# A minibinder against an HNH endonuclease family protein

A tryptophan near the target's C-terminus was the landmark of this site, lying beside a patch of leucines, valines and alanines with charged residues around it. The target was an HNH endonuclease family protein from Rhodobacterales, and the binder was a 65-residue helical miniprotein. All structures and effects described here were model predictions, with no experimental testing behind them.

Target sequence: MSRYADVLDKLEPQVDRKLRAGAKERSTALELTQDEVFALFDALDGNVYLVTRVVKPLLLRLEQASHDGSANYDFPTISVEHVCPQTLEEGSQWAEWYADGEDHSIWLHTIGNLVLLNFRKNSAARNYDFGKKKTKYFAAGDTSPFTLTNEVREFGSWKPEDIEGRRKALLKRLAKDWGLKDTFKKWWENE

Starting binder: MSEFTKEEKKELKEKYMMKLLFIQIASAFPDERLKEIAKQYPGISVEKLRELKSNGDLVEDIFSD

In silico complex, binder last:
Amino acid sequence: MSRYADVLDKLEPQVDRKLRAGAKERSTALELTQDEVFALFDALDGNVYLVTRVVKPLLLRLEQASHDGSANYDFPTISVEHVCPQTLEEGSQWAEWYADGEDHSIWLHTIGNLVLLNFRKNSAARNYDFGKKKTKYFAAGDTSPFTLTNEVREFGSWKPEDIEGRRKALLKRLAKDWGLKDTFKKWWENE
Amino acid sequence: MSEFTKEEKKELKEKYMMKLLFIQIASAFPDERLKEIAKQYPGISVEKLRELKSNGDLVEDIFSD
Repeated sequence: MSRYADVLDKLEPQVDRKLRAGAKERSTALELTQDEVFALFDALDGNVYLVTRVVKPLLLRLEQASHDGSANYDFPTISVEHVCPQTLEEGSQWAEWYADGEDHSIWLHTIGNLVLLNFRKNSAARNYDFGKKKTKYFAAGDTSPFTLTNEVREFGSWKPEDIEGRRKALLKRLAKDWGLKDTFKKWWENE
Repeated sequence: MSEFTKEEKKELKEKYMMKLLFIQIASAFPDERLKEIAKQYPGISVEKLRELKSNGDLVEDIFSD
């Protein structure tokens, strides 16, 4: 993961400073308590797209968690895509699936609705239904280089319940790769 | 002095990444949300969350392209 690895490399001076400052207290300098991990899961379960600095690094970390860690994502352009679009055109398939306006606002910016593209986004696609939108994701080679994006191909619809289930699965995947599977289970059971 | 292997250092970077993700996201929380989190998680104080919120903009922009 060269792009995620680049983010991790930016942390090295900060980690080194923390280690020097708290060599005998490093668990308090770099560790999260269980309550902090719970609060982190609450935060990651929310509208992460609105925290624009972290959304792309987060999705790249999810990409790494979706493989055995060997994939290379060194692309000149990486953009974040909303599968269910930010604007629901009147009369569209999207407007029908998200007829309750609370459903759209609840799920729009969660990780369950976000994928990565290796090209610049084109807003002209907002009129496309889900099936046609998928043809834009895979037009050049029948696959995307991103696992998160390829998984969209397997969905026959993209309704609120699809996003809800997917964001739980993605959070669990991330927690497992972080070695926090048991803490995630506790957190989810208290939801 | 290098006490840490490459893998140990990578693990420490991941732990710090988790902390920075929380700091950045918490900095966007409204005050009502901070109070709710502190009430739900007794190991977290409102004072700590307000400190994270006020310092969130000061975190180096390590998440940029």

The binder's first helix initially lay across that tryptophan, W178, and the neighboring patch, while a loop reached target D35 and D42 and the third helix met target K10, L11 and R53. Every swap below was in the binder, and each variant was compared with the parent sequence, meaning the best design up to that point.

## The edges of the site

The first variant was E14->I + I44->M. Binder E14 had hydrogen-bonded to target Y4 and W178 and formed a salt bridge with R61, while loop residue I44 lay against target D35 and E36. The variant was expected to be a much weaker binder, and no reliable pose emerged. Isoleucine cannot make those polar bonds, a plausible cost, though the methionine may also have contributed.

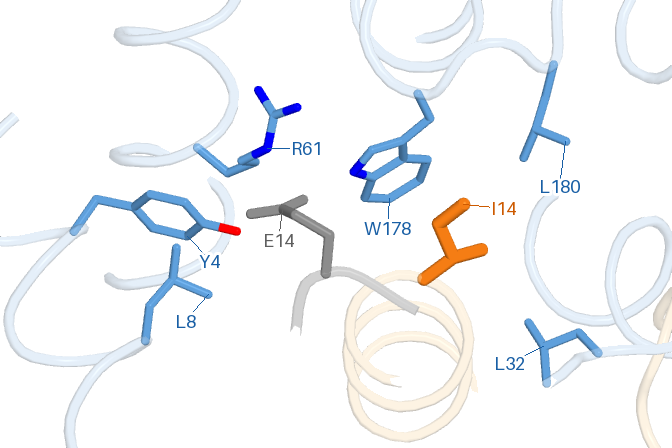
E14->I overlaid on the parent pose, with the old side chain gray, the new one orange, and target residues including Y4, R61 and W178 blue. In every panel, a dashed line is a polar contact in that particular model; the text goes by what most predictions agree on, which may be fewer bonds.

In P42->L + D57->Q, the binder's loop proline had only grazed target D35, and D57 in helix 3 had paired with target R53. This ranked far worse, with no trustworthy placement. Either a less rigid loop or the loss of a charge pair could have been responsible.

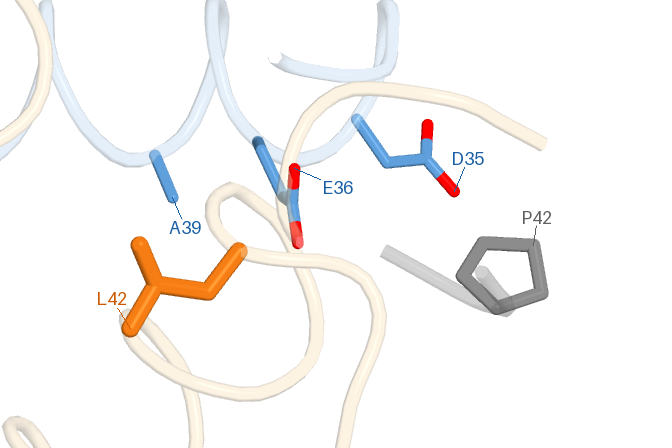
P42->L overlaid on the parent pose near target D35, E36 and A39.

A28->R + P42->A changed the same proline along with a helix 1 alanine that just reached target V51. The modelled interaction got much weaker, and the binding geometry was uncertain. Arginine may have been too bulky there, but a second setback involving P42 also suggested that the proline shaped its loop.

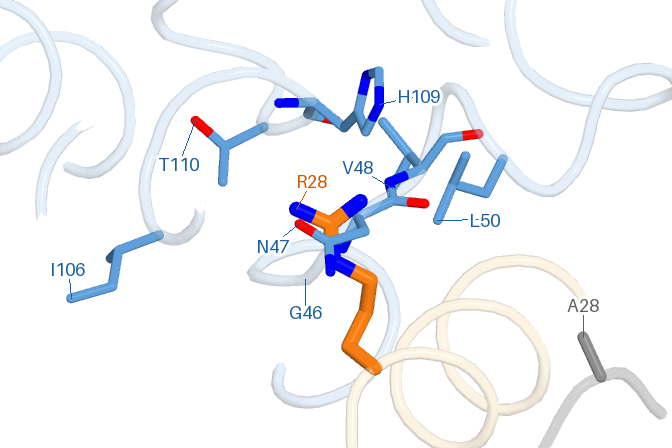
A28->R overlaid on the parent pose near target N47, V48 and L50.

Next came K13->N + F63->Y. Binder K13 had formed salt bridges with target D9 and E12, and F63 had rested on target V7, R53, V54 and P57. The pair was computed to be strongly unfavorable and gave no dependable pose. Asparagine removed a charge and tyrosine added a hydroxyl in mostly nonpolar surroundings, so either could have hurt.

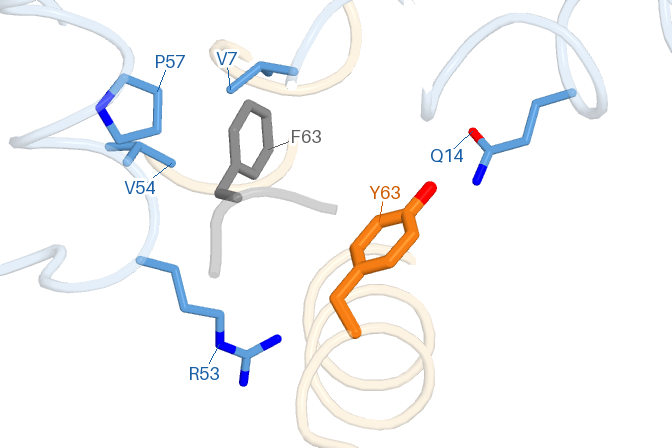
F63->Y overlaid on the parent pose among target V7, R53, V54 and P57.

## The hydrophobic patch and its rim

L21->I + I25->L exchanged two isomers in helix 1. Binder L21 had touched target V54 and W178, and I25 had touched target A43, V51 and V54. This variant ranked far better and became the parent sequence. I21 stayed on V54, while L25 kept the old contacts and also reached target L44 and V48. Binder Y16 gained a backbone hydrogen bond with target L30, and E14 lost its bond to W178. Moving the side-chain branch points probably seated the helix better, though neither swap was tried alone.

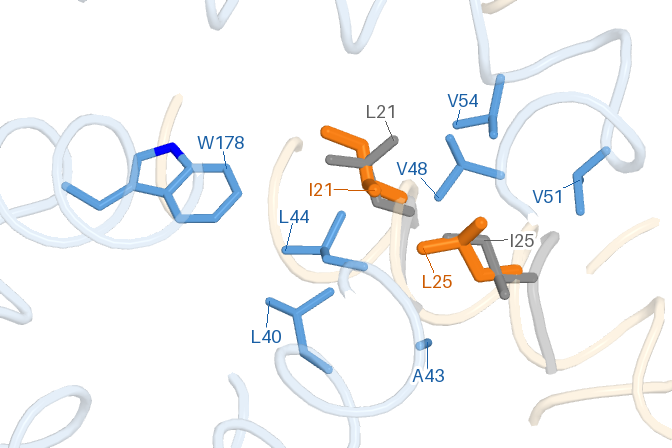
L21->I + I25->L beside target A43, L44, V48, V51, V54 and W178.

With A28->V + Y41->F, the binder's alanine again started from a glancing contact with target V51. Loop residue Y41 had lain on target D35, F38 and A39 and hydrogen-bonded to D42. The swaps were expected to reduce affinity sharply, and no convincing pose was found. Phenylalanine lacks the hydroxyl for that bond, but position 28 may also have had little room, as both larger residues tried there appeared in poorly ranked variants.

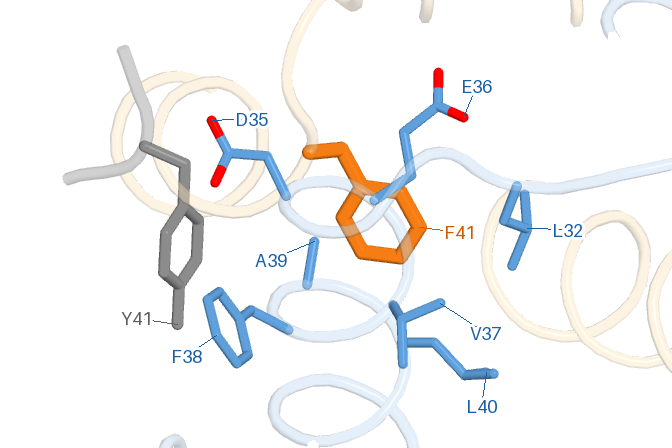
A28->V's partner swap, Y41->F, overlaid on the parent pose near target D35, F38 and A39.

## Helix 3 and the tryptophan contact

N55->L + D65->P replaced a helix 3 asparagine with no lasting target contact and a terminal aspartate that brushed target K10. The result was expected to be a stronger binder and was carried forward. L55 lightly touched target L11, and P65 made no stable contact. The pose shifted, bringing binder I21 against target L58 and W178 and M17 against R61, while binder K9 and K13 lost their salt bridges to target E12. The gain may have come from this repositioning, since the new side chains touched so little.

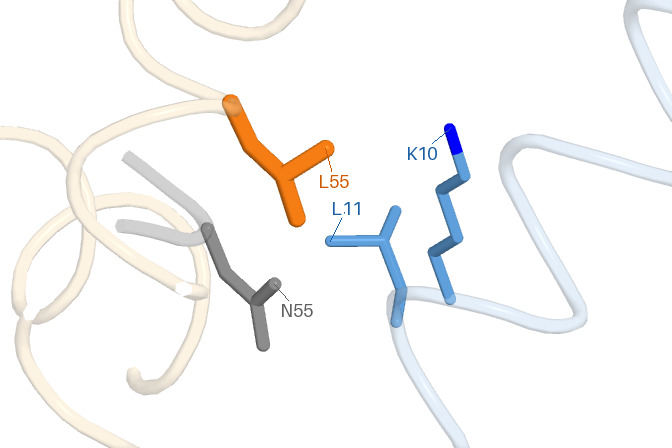
N55->L next to target K10 and L11.

In M18->P + K48->R, the helix 1 methionine had contacted target L32, L40, W178 and L180, and the helix 3 lysine had paired with target E36. The modelled interaction got stronger, making this the new parent sequence. P18 retained W178 and L180, and binder M17 also settled against W178. R48 bridged target E12 and E36 and hydrogen-bonded to Q14. Proline usually disturbs a helix, but here a compact ring or a local bend may have suited the tryptophan surface.

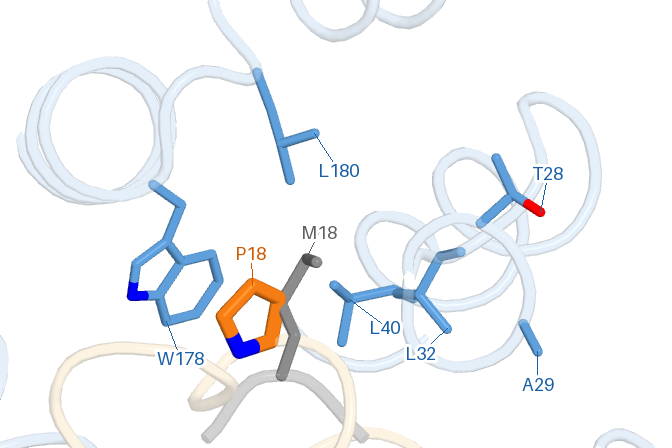
M18->P among target L32, L40, W178 and L180.

## The helix 1 face and nearby charges

E3->M + L25->V altered an N-terminal glutamate that skimmed target K10 and the leucine covering target A43, L44, V51 and V54. It ranked about the same, so the parent sequence stayed. M3 touched target R3, and V25 kept only A43. Binder I21 picked up target L40, perhaps offsetting the smaller side chain's lost packing.

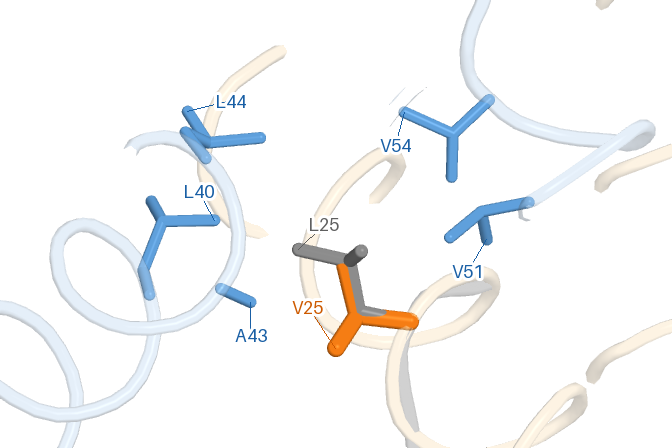
L25->V facing target L40, A43, L44, V51 and V54.

E8->Q + R48->L removed two charges: binder E8 had paired with target R3, and R48 had engaged target E12, Q14 and E36. Predicted affinity hardly moved, and neither swap was kept. Q8 rested on target Y4, while L48 only grazed E36. Those salt bridges were apparently dispensable, possibly because water competes well for surface charges.

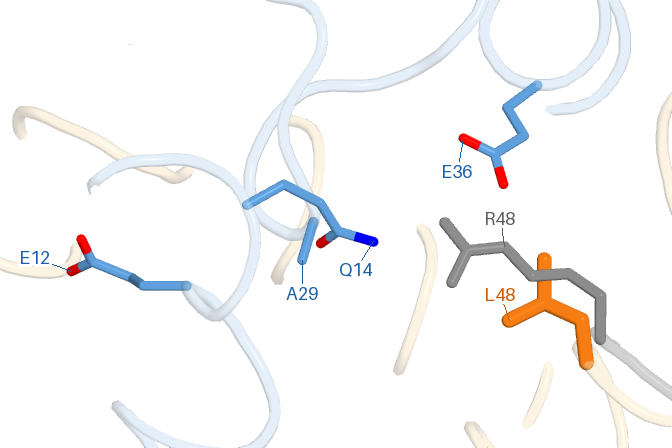
R48->L near target E12, Q14 and E36.

I21->G + F63->L trimmed the binder isoleucine on target V54 and L58 and the phenylalanine on target P57. This was computed to be highly unfavorable. The pose moved, G21 only brushed target R61 and W178, and L63 held no persistent contact. Glycine probably removed central packing and loosened the helix, although losing F63 could also have mattered, as with the earlier tyrosine variant.

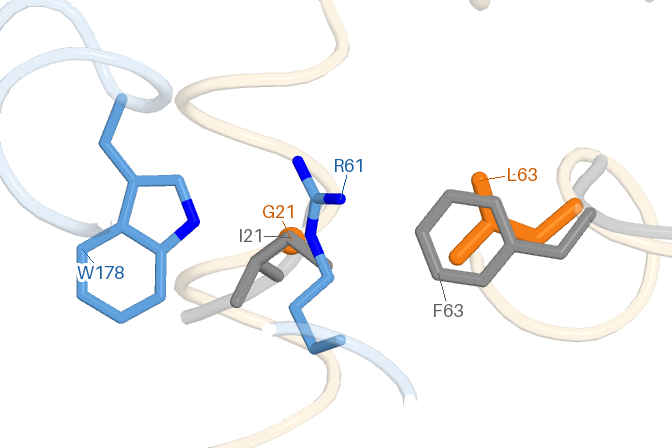
I21->G + F63->L near target R61 and W178, with the old binder overlaid on the new pose.

For K15->V + L55->R, the binder's lysine had been just within reach of target Y4, and its leucine had lain on target L11. The modelled interaction was essentially unchanged, and the parent sequence stood. V15 touched target R26. R55 still packed against L11, adding a hydrogen bond to its backbone and a salt bridge with target E12. Arginine's long aliphatic stem likely stood in for leucine.

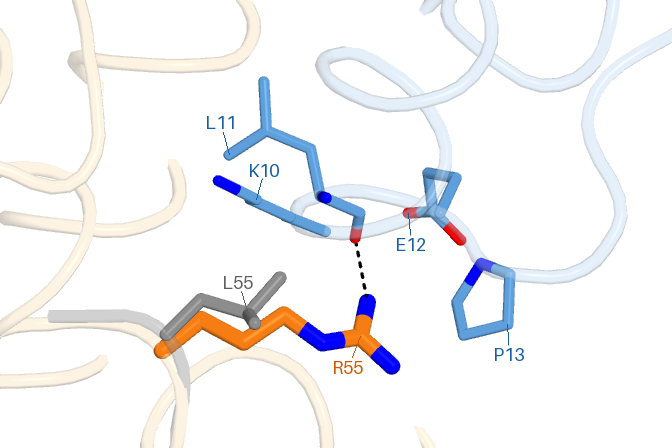
L55->R alongside target K10, L11, E12 and P13.

K19->A + F22->Y changed two helix 1 residues. Binder K19 had paired with target E12, bonded to the A29 backbone and touched L32, while F22 had covered target L32, E36, A39 and L40. The variant ranked level with the parent sequence and was set aside. A19 lay against target L30 and L32, and Y22 kept the phenylalanine's contacts. The ring seemed to do the work at 22, with room for a hydroxyl.

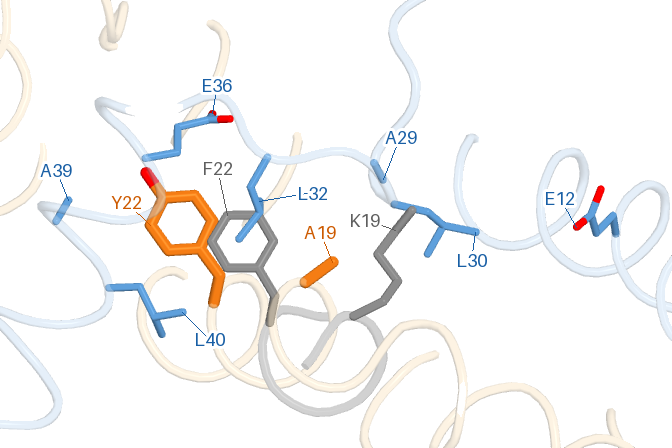
K19->A + F22->Y near target E12, L30, L32, E36, A39 and L40.

## Helix 3 and the binder's tail

L55->F + V59->L enlarged two binder residues at target L11, where L55 had packed and V59 had made marginal contact. The pair was expected to reduce affinity and was dropped. F55 lay on target K10 instead, and L59 only skimmed target V7 and L11. Since leucine and arginine at 55 had both contacted L11, a rigid ring may have fitted less well, though L59 could have shared the blame.

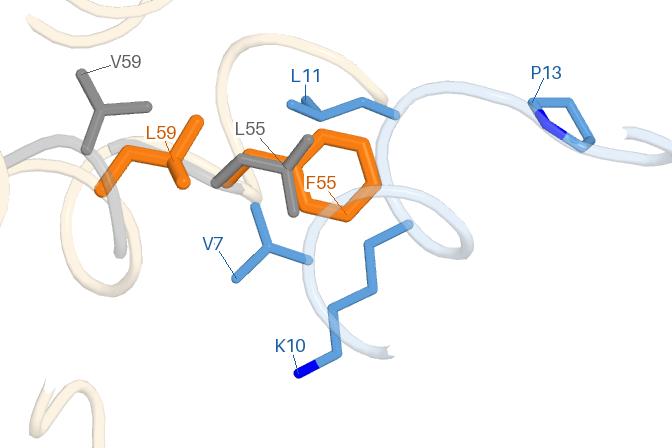
L55->F + V59->L beside target V7, K10, L11 and P13.

R48->K + P65->D restored two starting residues. Binder R48 had engaged target E12, Q14 and E36, and P65 had no regular partner. The change was computed to be neutral and was not adopted. K48 kept only the E36 salt bridge, and D65 stayed free. This hinted that P18 and L55 had mattered more than their partner swaps in the earlier gains, without proving it.

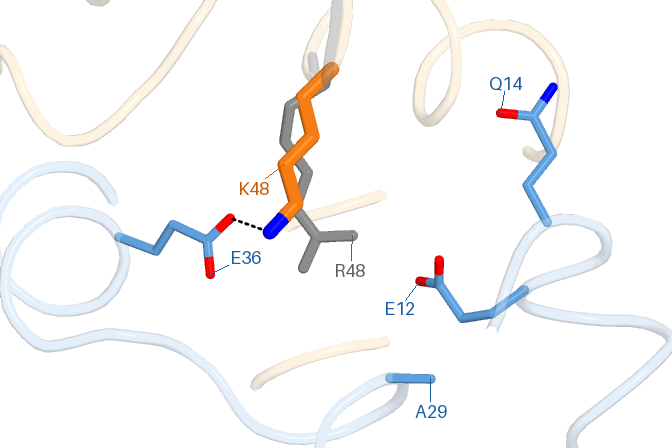
R48->K near target E12, Q14 and E36.

## The interface as a whole

The best design carried M18->P + L21->I + I25->L + K48->R + N55->L + D65->P. It ranked far better than the start, with a confidently predicted interface.

Final binder: MSEFTKEEKKELKEKYMPKLIFIQLASAFPDERLKEIAKQYPGISVERLRELKSLGDLVEDIFSP

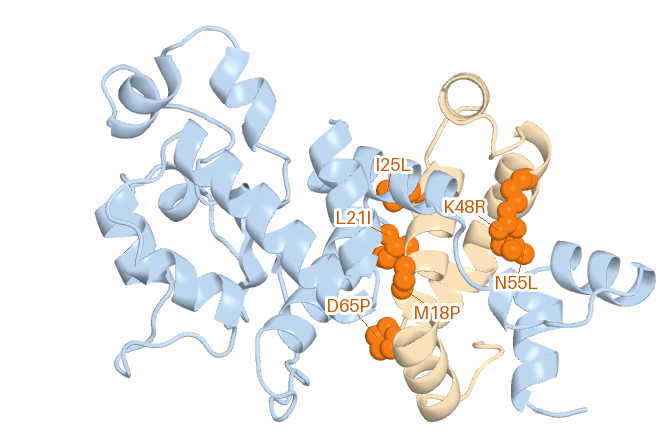
The final complex, with the target pale blue, the binder pale orange, and side chains that differ from the start as orange spheres.

The predictions favored a closely fitted nonpolar face on the binder's first helix. M17 and a compact P18 covered target W178, a branched I21 met target V54 and L58, and an aromatic residue at 22 lay on target L32, A39 and L40. Leucine at 25 filled the patch around target A43, L44 and V51, with valine tolerated. In helix 3, leucine or arginine at 55 suited target L11, while the charge at 48 looked optional.

The predictions also favored keeping binder Y41 for target D42, D57 for target R53 and F63 for target P57, along with a small residue at 28 and proline at 42. They argued against glycine at 21, extra bulk at 55 and 59 together, and removing the charges at 13 and 14 in the starting pose. Each of these cautions came from paired swaps, so the individual culprits remained uncertain.